# Side-chain swaps in a nanobody against glycine cleavage system H protein

The target was glycine cleavage system H protein from Bacillaceae.

Target sequence: MYHSKEHLWVKVDNSIATLGITDYAQSTLGEIVFLELPEVGTSTVKDASFGSIESVKITSELFSPINGQIVEVNTELEGSPELVNESPYDKGWLLKVKASNTEEIKELLNAEEYDNYVSKS

Starting nanobody, numbered sequentially along the chain: EVQLLESGGGEVQPGGSLRLSCAASGFTFSTSIMSWYRQAPGKQREWVSTIGLYGSARYAESVKGRFTISRDNAKNTLYLQMSSLRAEDTAVYYCAKIGNRLGDDVGVQNYYWGQGTLVTVKP

In silico complex, binder last:
Amino acid sequence: MYHSKEHLWVKVDNSIATLGITDYAQSTLGEIVFLELPEVGTSTVKDASFGSIESVKITSELFSPINGQIVEVNTELEGSPELVNESPYDKGWLLKVKASNTEEIKELLNAEEYDNYVSKS
Amino acid sequence: EVQLLESGGGEVQPGGSLRLSCAASGFTFSTSIMSWYRQAPGKQREWVSTIGLYGSARYAESVKGRFTISRDNAKNTLYLQMSSLRAEDTAVYYCAKIGNRLGDDVGVQNYYWGQGTLVTVKP
């Protein structure tokens, strides 16, 4: 599992990357009430915003860790956005993306590097 | 650098119409939530309308049915079509972009703001 400094995790299986927000990010946001995510077929651009996530406190933008094309969006989050709080690494996934270049994913943070990055907060 | 430049304000009679524009640069406009706020003389800045990534629009009760928010992602431009204008709509209108990023647990919603455009509805 890989991680961005923008607090998204990435799991890769056969060139399909599943994206979500980390446990750290969901905990700092608090109770999540709404997400606005792009349509299937939309392209993602590394380090560009692709959507937003709204908690009871604030709304934040979501930034893609990778370039690719969206092949699936988690539509369960329309009715159950709290899955992002309850199950950030499993049921709370956001997008599935066909990565343009899977080698760029290896440039992201592994679990230890991400833990070190967030420990400075 | 996030830059927002409003235009289209001016004087109008009650019942009239205006269209405000906000030219945006320095960020990915097409996937950003965009809002309009306004500030009347002697009052606090208040929310007017928000448009999401899929074009879903929300409005303050005071403007619902009279104002229409829209966006042109090809031109990086946000719009506010105002109709049936009233004296209480007189204000400086501001374009706003969300400034919060994940991991920043500040507890306060932040925005990038434009300089504003003045709308005056004659009594």

All structures and outcomes came from comparing computer predictions, and none was measured.

Trial 1. Ile98Tyr replaced a residue in the binder's CDR3 loop that rested against target Thr59. The swap produced much weaker predicted binding than the starting design and was dropped. Tyrosine still met Thr59, but hydrogen bonds from binder Thr31 to target Ser49 and from binder Ser32 to target Glu61 disappeared. The larger ring may have displaced the neighbouring CDR1 loop.

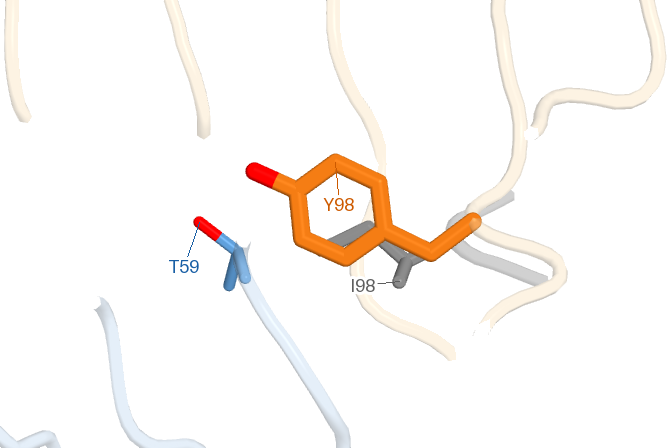
Ile98Tyr beside target Thr59, with the old side chain in gray, the new one in orange and the target in blue. Throughout, dashed lines are the polar contacts of just the one model drawn; some don't hold up in repeat predictions, and the text doesn't count them.

Trial 2. Arg101Met/Val108Trp changed CDR3, where Arg101 formed a salt bridge with target Glu6 and lay against Phe63, while Val108 grazed target Ile58. The computed binding outcome, relative to the starting design, was a large loss, and the pair was discarded. The new residues could not be placed reliably. Removing the charge or adding tryptophan's bulk could have been responsible.

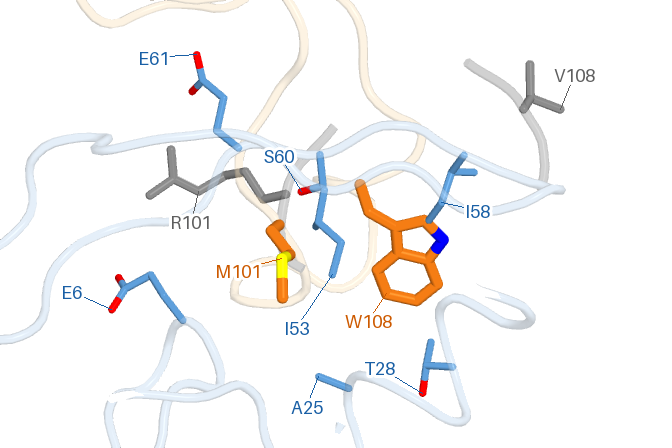
Arg101Met/Val108Trp with target residues including Glu6, Ile58 and Glu61.

Trial 3. Thr28Ser shortened a binder CDR1 residue that only brushed target Ala48. With the starting design as the baseline, the swap left predicted affinity about level, and it was not kept. Serine made no lasting contact, suggesting that this peripheral position contributed little.

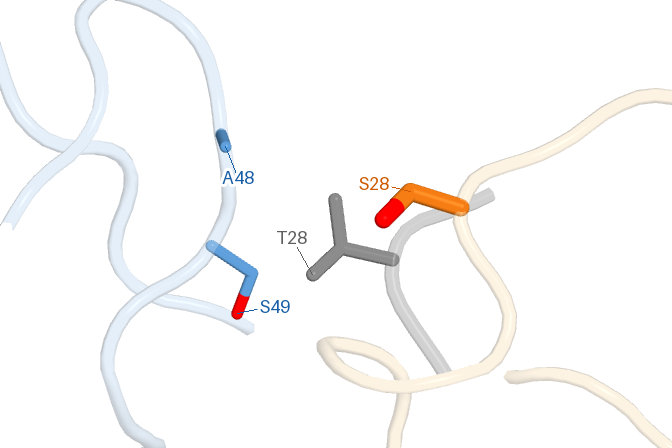
Binder Thr28Ser near target Ala48 and Ser49.

Trial 4. Val106Pro altered a CDR3 residue that had no consistent contact with the target. Under this swap, predicted affinity went up, and the variant became the best design so far. Proline settled against target Lys57, and binder Ile33 gained contact with target Thr59 and Glu61, although some CDR1 hydrogen bonds were lost. The ring probably supplied useful nonpolar contact and may also have stiffened the loop.

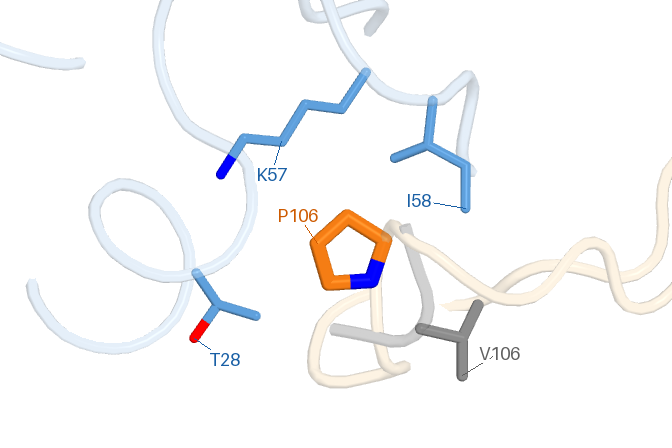
Val106Pro with target Thr28, Lys57 and Ile58.

Trial 5. Gly55His/Asn100Ser changed CDR2 and CDR3. The backbone of Gly55 hydrogen-bonded to target Glu36, while Asn100 touched target Ile58 and paired backbone to backbone with Glu61. The expected effect was weaker binding than in the best design so far, and neither swap was retained. The backbone bonds survived, but Ser100 no longer reached Ile58. That loss could not be separated from any cost of replacing a flexible glycine.

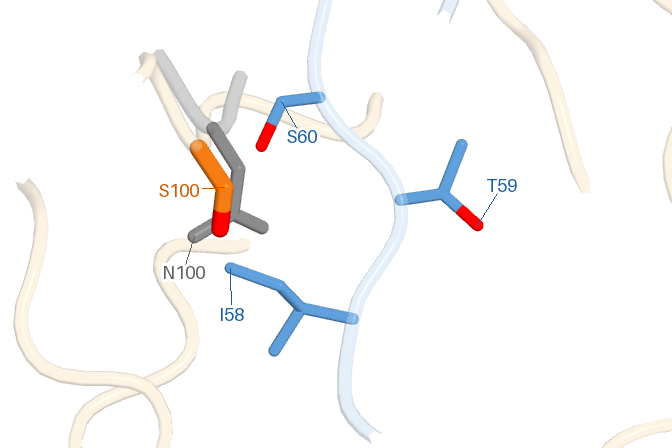
Asn100Ser with target Ile58, Thr59 and Ser60.

Trial 6. Ile33Val trimmed a CDR1 side chain that sat against target Ser52, Thr59 and Glu61. It produced tighter predicted binding and was carried forward with Pro106. Valine only skimmed those residues, while binder Gln109 and Tyr111 gained contact with target Ile58. A smaller side chain here may have let CDR3 seat more closely.

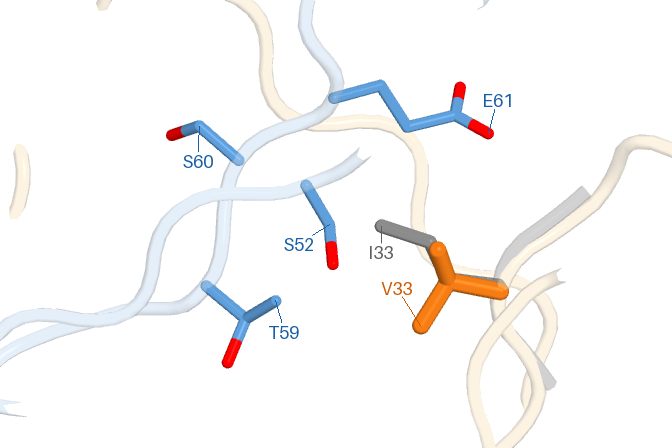
Ile33Val with target Ser52, Thr59, Ser60 and Glu61.

Trial 7. Pro106Asp replaced the proline, which by now lay against target Thr28, Lys57 and Ile58. The modelled binding outcome, compared with the best design so far, was a loss, so proline stayed. Aspartate found no stable partner, not even the positively charged Lys57, and binder Asn100 and Tyr111 came away from target Ile58. A carboxylate, which is costly to remove from water, was probably a poor substitute for a nonpolar ring.

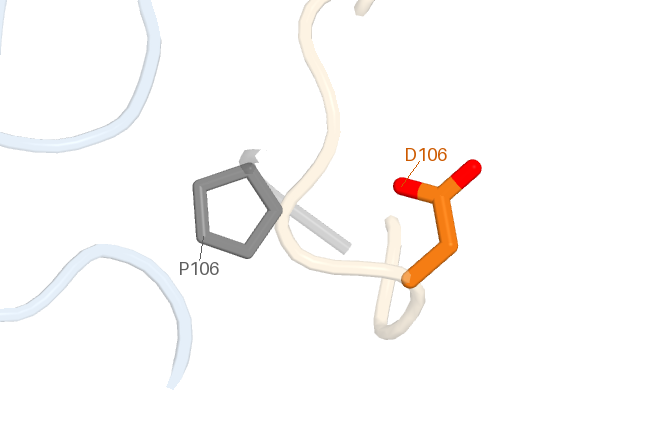
Pro106Asp, with the old binder laid onto the new pose and no target residue close enough to draw.

Trial 8. Ala57Thr enlarged a CDR2 residue that made no persistent contact with the target. With the best design so far as the baseline, the swap kept computed affinity roughly unchanged, and it was not adopted. Threonine also stayed clear of the target, which probably explained the small effect.

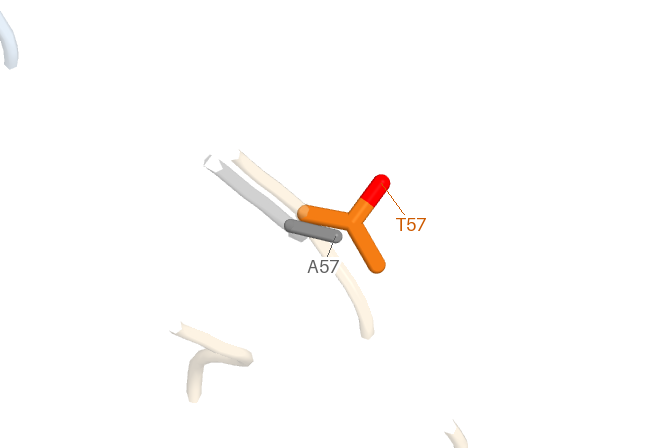
Ala57Thr, with no target residue near enough to be shown.

Trial 9. Leu53Gln/Arg58Lys changed CDR2. Leu53 touched target Ser49 and bonded through its backbone to Glu36, while Arg58 leaned on target Phe34 and formed a salt bridge with Glu54. Under the pair, predicted affinity rose, and both swaps joined the best design so far. Gln53 kept the backbone bond and added a hydrogen bond to Ser49, and Lys58 kept the salt bridge while lying against Glu54 instead of Phe34. The backbone of binder Val33 also bonded to target Glu61. An amide plausibly suited the serine hydroxyl better than leucine did, but neither swap was tested alone.

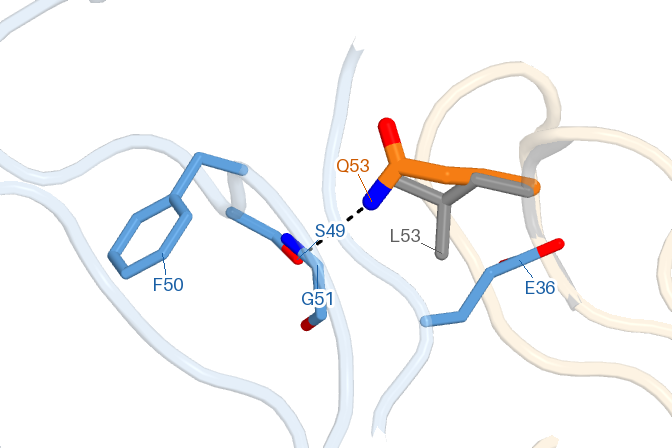
Leu53Gln with target Glu36, Ser49, Phe50 and Gly51.

Trial 10. Pro106Phe put an aromatic ring at the CDR3 position adjoining target Thr28, Lys57 and Ile58. Binding was expected to become neither appreciably stronger nor weaker, and proline was retained. Phenylalanine lay along target Tyr24, Ala25, Thr28 and Leu29 in a helix, giving up Lys57 and Ile58. It apparently traded one patch for another of similar value, suggesting that proline's rigidity was not essential.

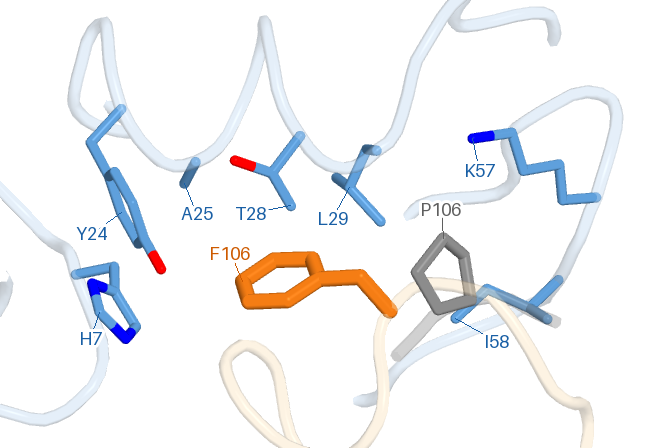
Pro106Phe with target residues including Tyr24, Thr28, Leu29, Lys57 and Ile58.

Trial 11. Val33His replaced the CDR1 valine that touched target Glu61 and hydrogen-bonded to it through the backbone. The swap produced far weaker modelled binding than the best design so far and was rejected. Histidine bonded to target Ser52 and met Thr59, but lost the hold on Glu61. Together with valine's advantage over isoleucine, this suggested that there was little room at this position.

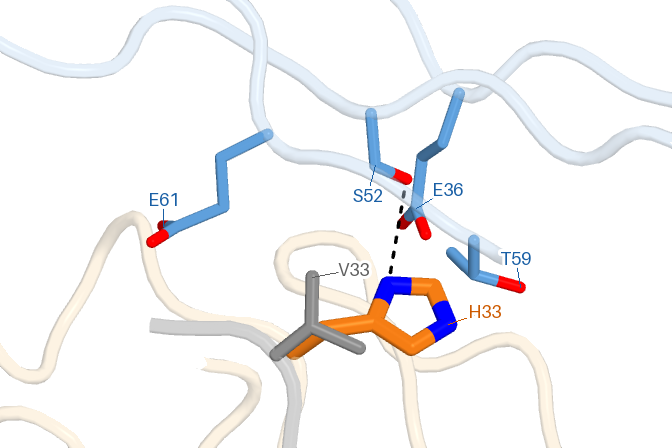
Val33His with target Glu36, Ser52, Thr59 and Glu61.

Trial 12. Thr31Val/Tyr54Leu changed CDR1 and CDR2. Thr31 lightly touched target Ser49 and Glu61, whereas Tyr54 covered target Glu36, Leu37, Pro38 and Phe50 and hydrogen-bonded to the Phe50 backbone. The predicted binding outcome against the best design so far was a loss, and the pair was set aside. Val31 made contact with Ser49 and Phe50, but Leu54 kept only its backbone bond to Glu36. Losing tyrosine's ring and hydroxyl was a plausible cause, though the trial did not isolate it.

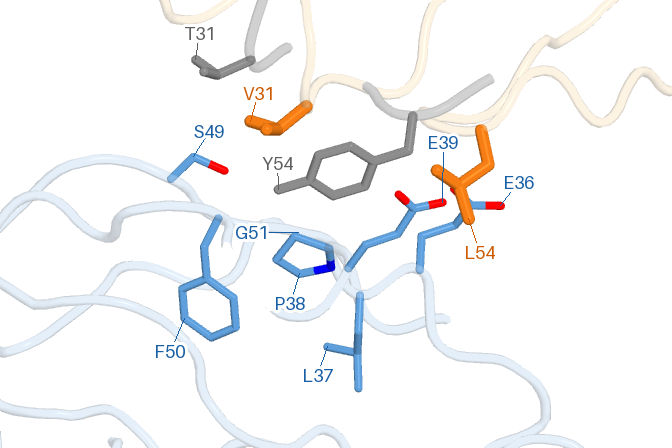
Thr31Val/Tyr54Leu with target residues including Glu36, Leu37, Pro38, Ser49 and Phe50.

Trial 13. Leu102Gln altered a CDR3 residue nestled among target His7, Ile21, Ala25, Leu29 and Leu62. Relative to the best design so far, it lowered predicted affinity, and leucine stayed. Glutamine left that largely hydrophobic pocket and merely grazed target Lys5 and Glu6, while binder Asn100 lost its backbone pairing with target Glu61. The pocket probably offered too little to compensate for burying a polar amide.

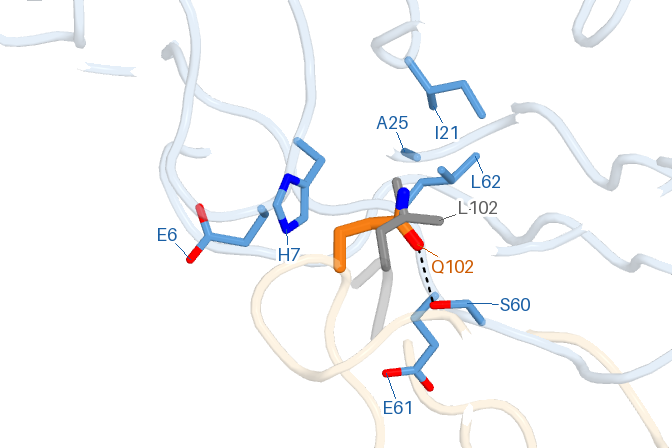
Leu102Gln with target residues including Glu6, His7, Ile21, Ala25 and Leu62.

Trial 14. Gln53Ile replaced the CDR2 glutamine that hydrogen-bonded to target Ser49 and, through its backbone, to Glu36. Under this swap, computed affinity fell sharply, so glutamine was kept. Isoleucine preserved the backbone bond and touched target Gly51, but its side chain could not bond to Ser49. Binder Ser56 also lost its packing against target Phe34 and Glu36. Branching close to the backbone may have disturbed the loop, adding to the cost of the missing amide.

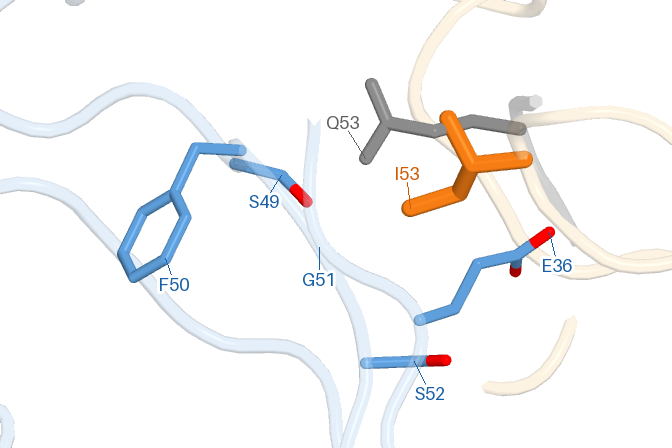
Gln53Ile with target Glu36, Ser49, Phe50, Gly51 and Ser52.

Trial 15. Gln53Asn shortened the same glutamine by one carbon, retaining the amide group that had bonded to target Ser49. The expected effect was much weaker binding than in the best design so far, and the swap was dropped. Asparagine lay against target Glu36 and missed Ser49. Binder Tyr54 lost its packing against target Phe50, and binder Gly55 its bond to Glu36. The position therefore seemed to depend on reach as well as polarity.

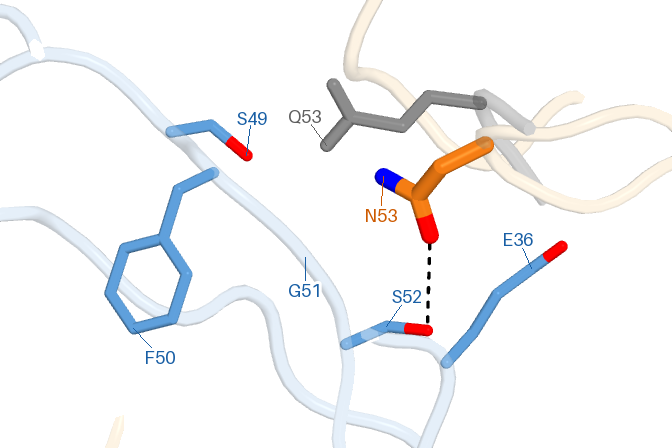
Gln53Asn with target Glu36, Ser49, Phe50, Gly51 and Ser52.

Trial 16. Ile98Phe/Gly103Pro changed CDR3, where Ile98 contacted target Thr59 and Gly103 skimmed target His7, Tyr24 and Thr28. The pair produced far weaker predicted binding and was not carried forward. Phe98 still met Thr59, and Pro103 pressed more closely on glycine's former neighbours. However, binder Asn100, Arg101 and Leu102 lost packing against target Ile58, Glu6 and Ala25, respectively. An oversized ring at position 98 would agree with trial 1, although proline could also have distorted the loop.

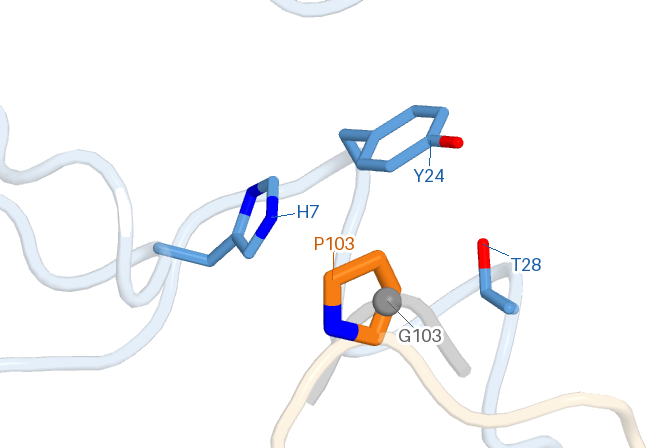
Gly103Pro with target His7, Tyr24 and Thr28.

Trial 17. Gly52Asn added a side chain to a CDR2 residue in marginal contact with target Glu36. The computed binding outcome, compared with the best design so far, was a large loss, and glycine remained. Asparagine touched and hydrogen-bonded to Glu36, but binder Gln53 lost its bonds to target Glu36 and Ser49, and binder Val33 its bond to target Glu61. The new side chain apparently displaced a more useful arrangement.

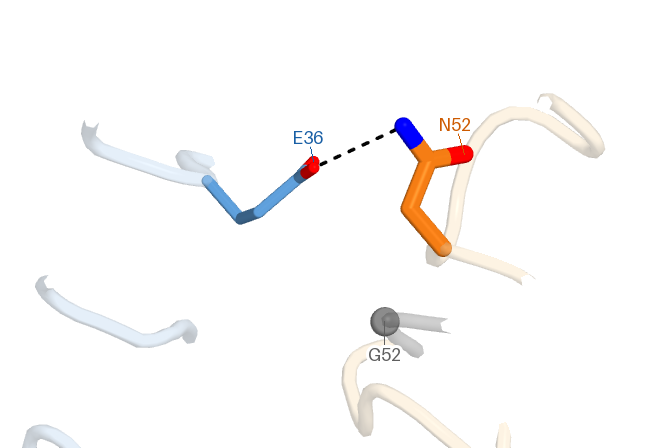
Gly52Asn beside target Glu36.

Trial 18. Arg101Phe replaced the CDR3 arginine that lay against target Glu6 and Phe63 and formed a salt bridge with Glu6. With the best design so far as the baseline, the swap lowered modelled affinity and was not kept. The binder shifted, and phenylalanine moved onto target Thr28, Leu29, Ile58 and Ser60. Hydrogen bonds from binder Gln53 to target Ser49 and from binder Asn100 to target Glu61 were lost. The salt bridge had probably helped to hold the loop in register.

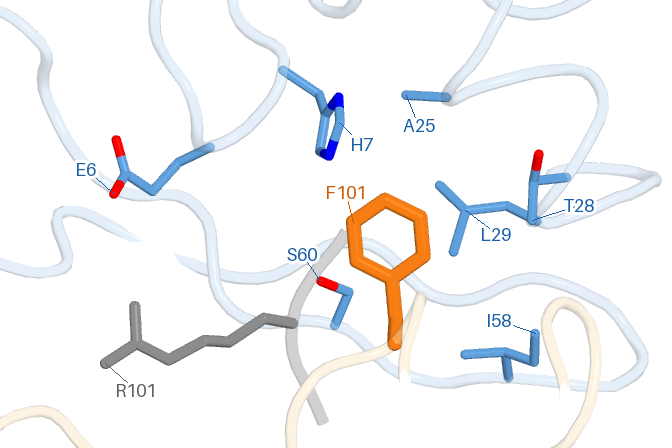
Arg101Phe with target residues including Glu6, Thr28, Leu29, Ile58 and Ser60.

The best design overall carried Ile33Val/Leu53Gln/Arg58Lys/Val106Pro. It was predicted to bind far better than the starting nanobody, and its interface was modelled with confidence.

Final sequence: EVQLLESGGGEVQPGGSLRLSCAASGFTFSTSVMSWYRQAPGKQREWVSTIGQYGSAKYAESVKGRFTISRDNAKNTLYLQMSSLRAEDTAVYYCAKIGNRLGDDPGVQNYYWGQGTLVTVKP

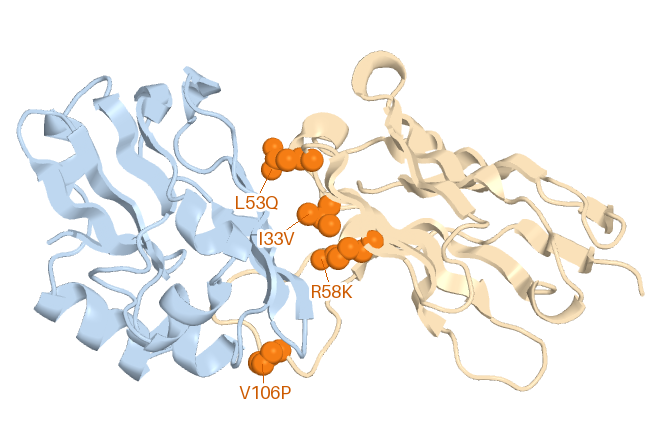
The final complex, with the target in pale blue, the binder in pale orange and the side chains that differ from the start as orange spheres.

In the binder's CDR3, the predictions favored a hydrophobic Leu102 in the pocket lined by target Ile21, Ala25, Leu29 and Leu62, next to a positively charged Arg101 paired with target Glu6. Binder Asn100 supplied backbone pairing with target Glu61, and an aliphatic Ile98 covered target Thr59. Binder position 106 fared best with a nonpolar ring, either proline or phenylalanine.

In CDR1 and CDR2, the predictions favored a small valine at position 33, glycine at 52, and a glutamine at 53 long enough to reach target Ser49. The backbone of binder residues 53 to 56 gripped target Glu36, Tyr54 spread over target Leu37, Pro38 and Phe50, and Lys58 offered a positive charge to target Glu54. The evidence for that tyrosine and lysine came only from paired swaps.

The predictions argued against added bulk at binder positions 33, 52 and 98, a shorter or beta-branched residue at 53, loss of the charge at 101, a polar amide at 102 and an acid at 106. They generally favored preserving the backbone bonds to target Glu36 and Glu61 over gaining a side-chain contact at their expense.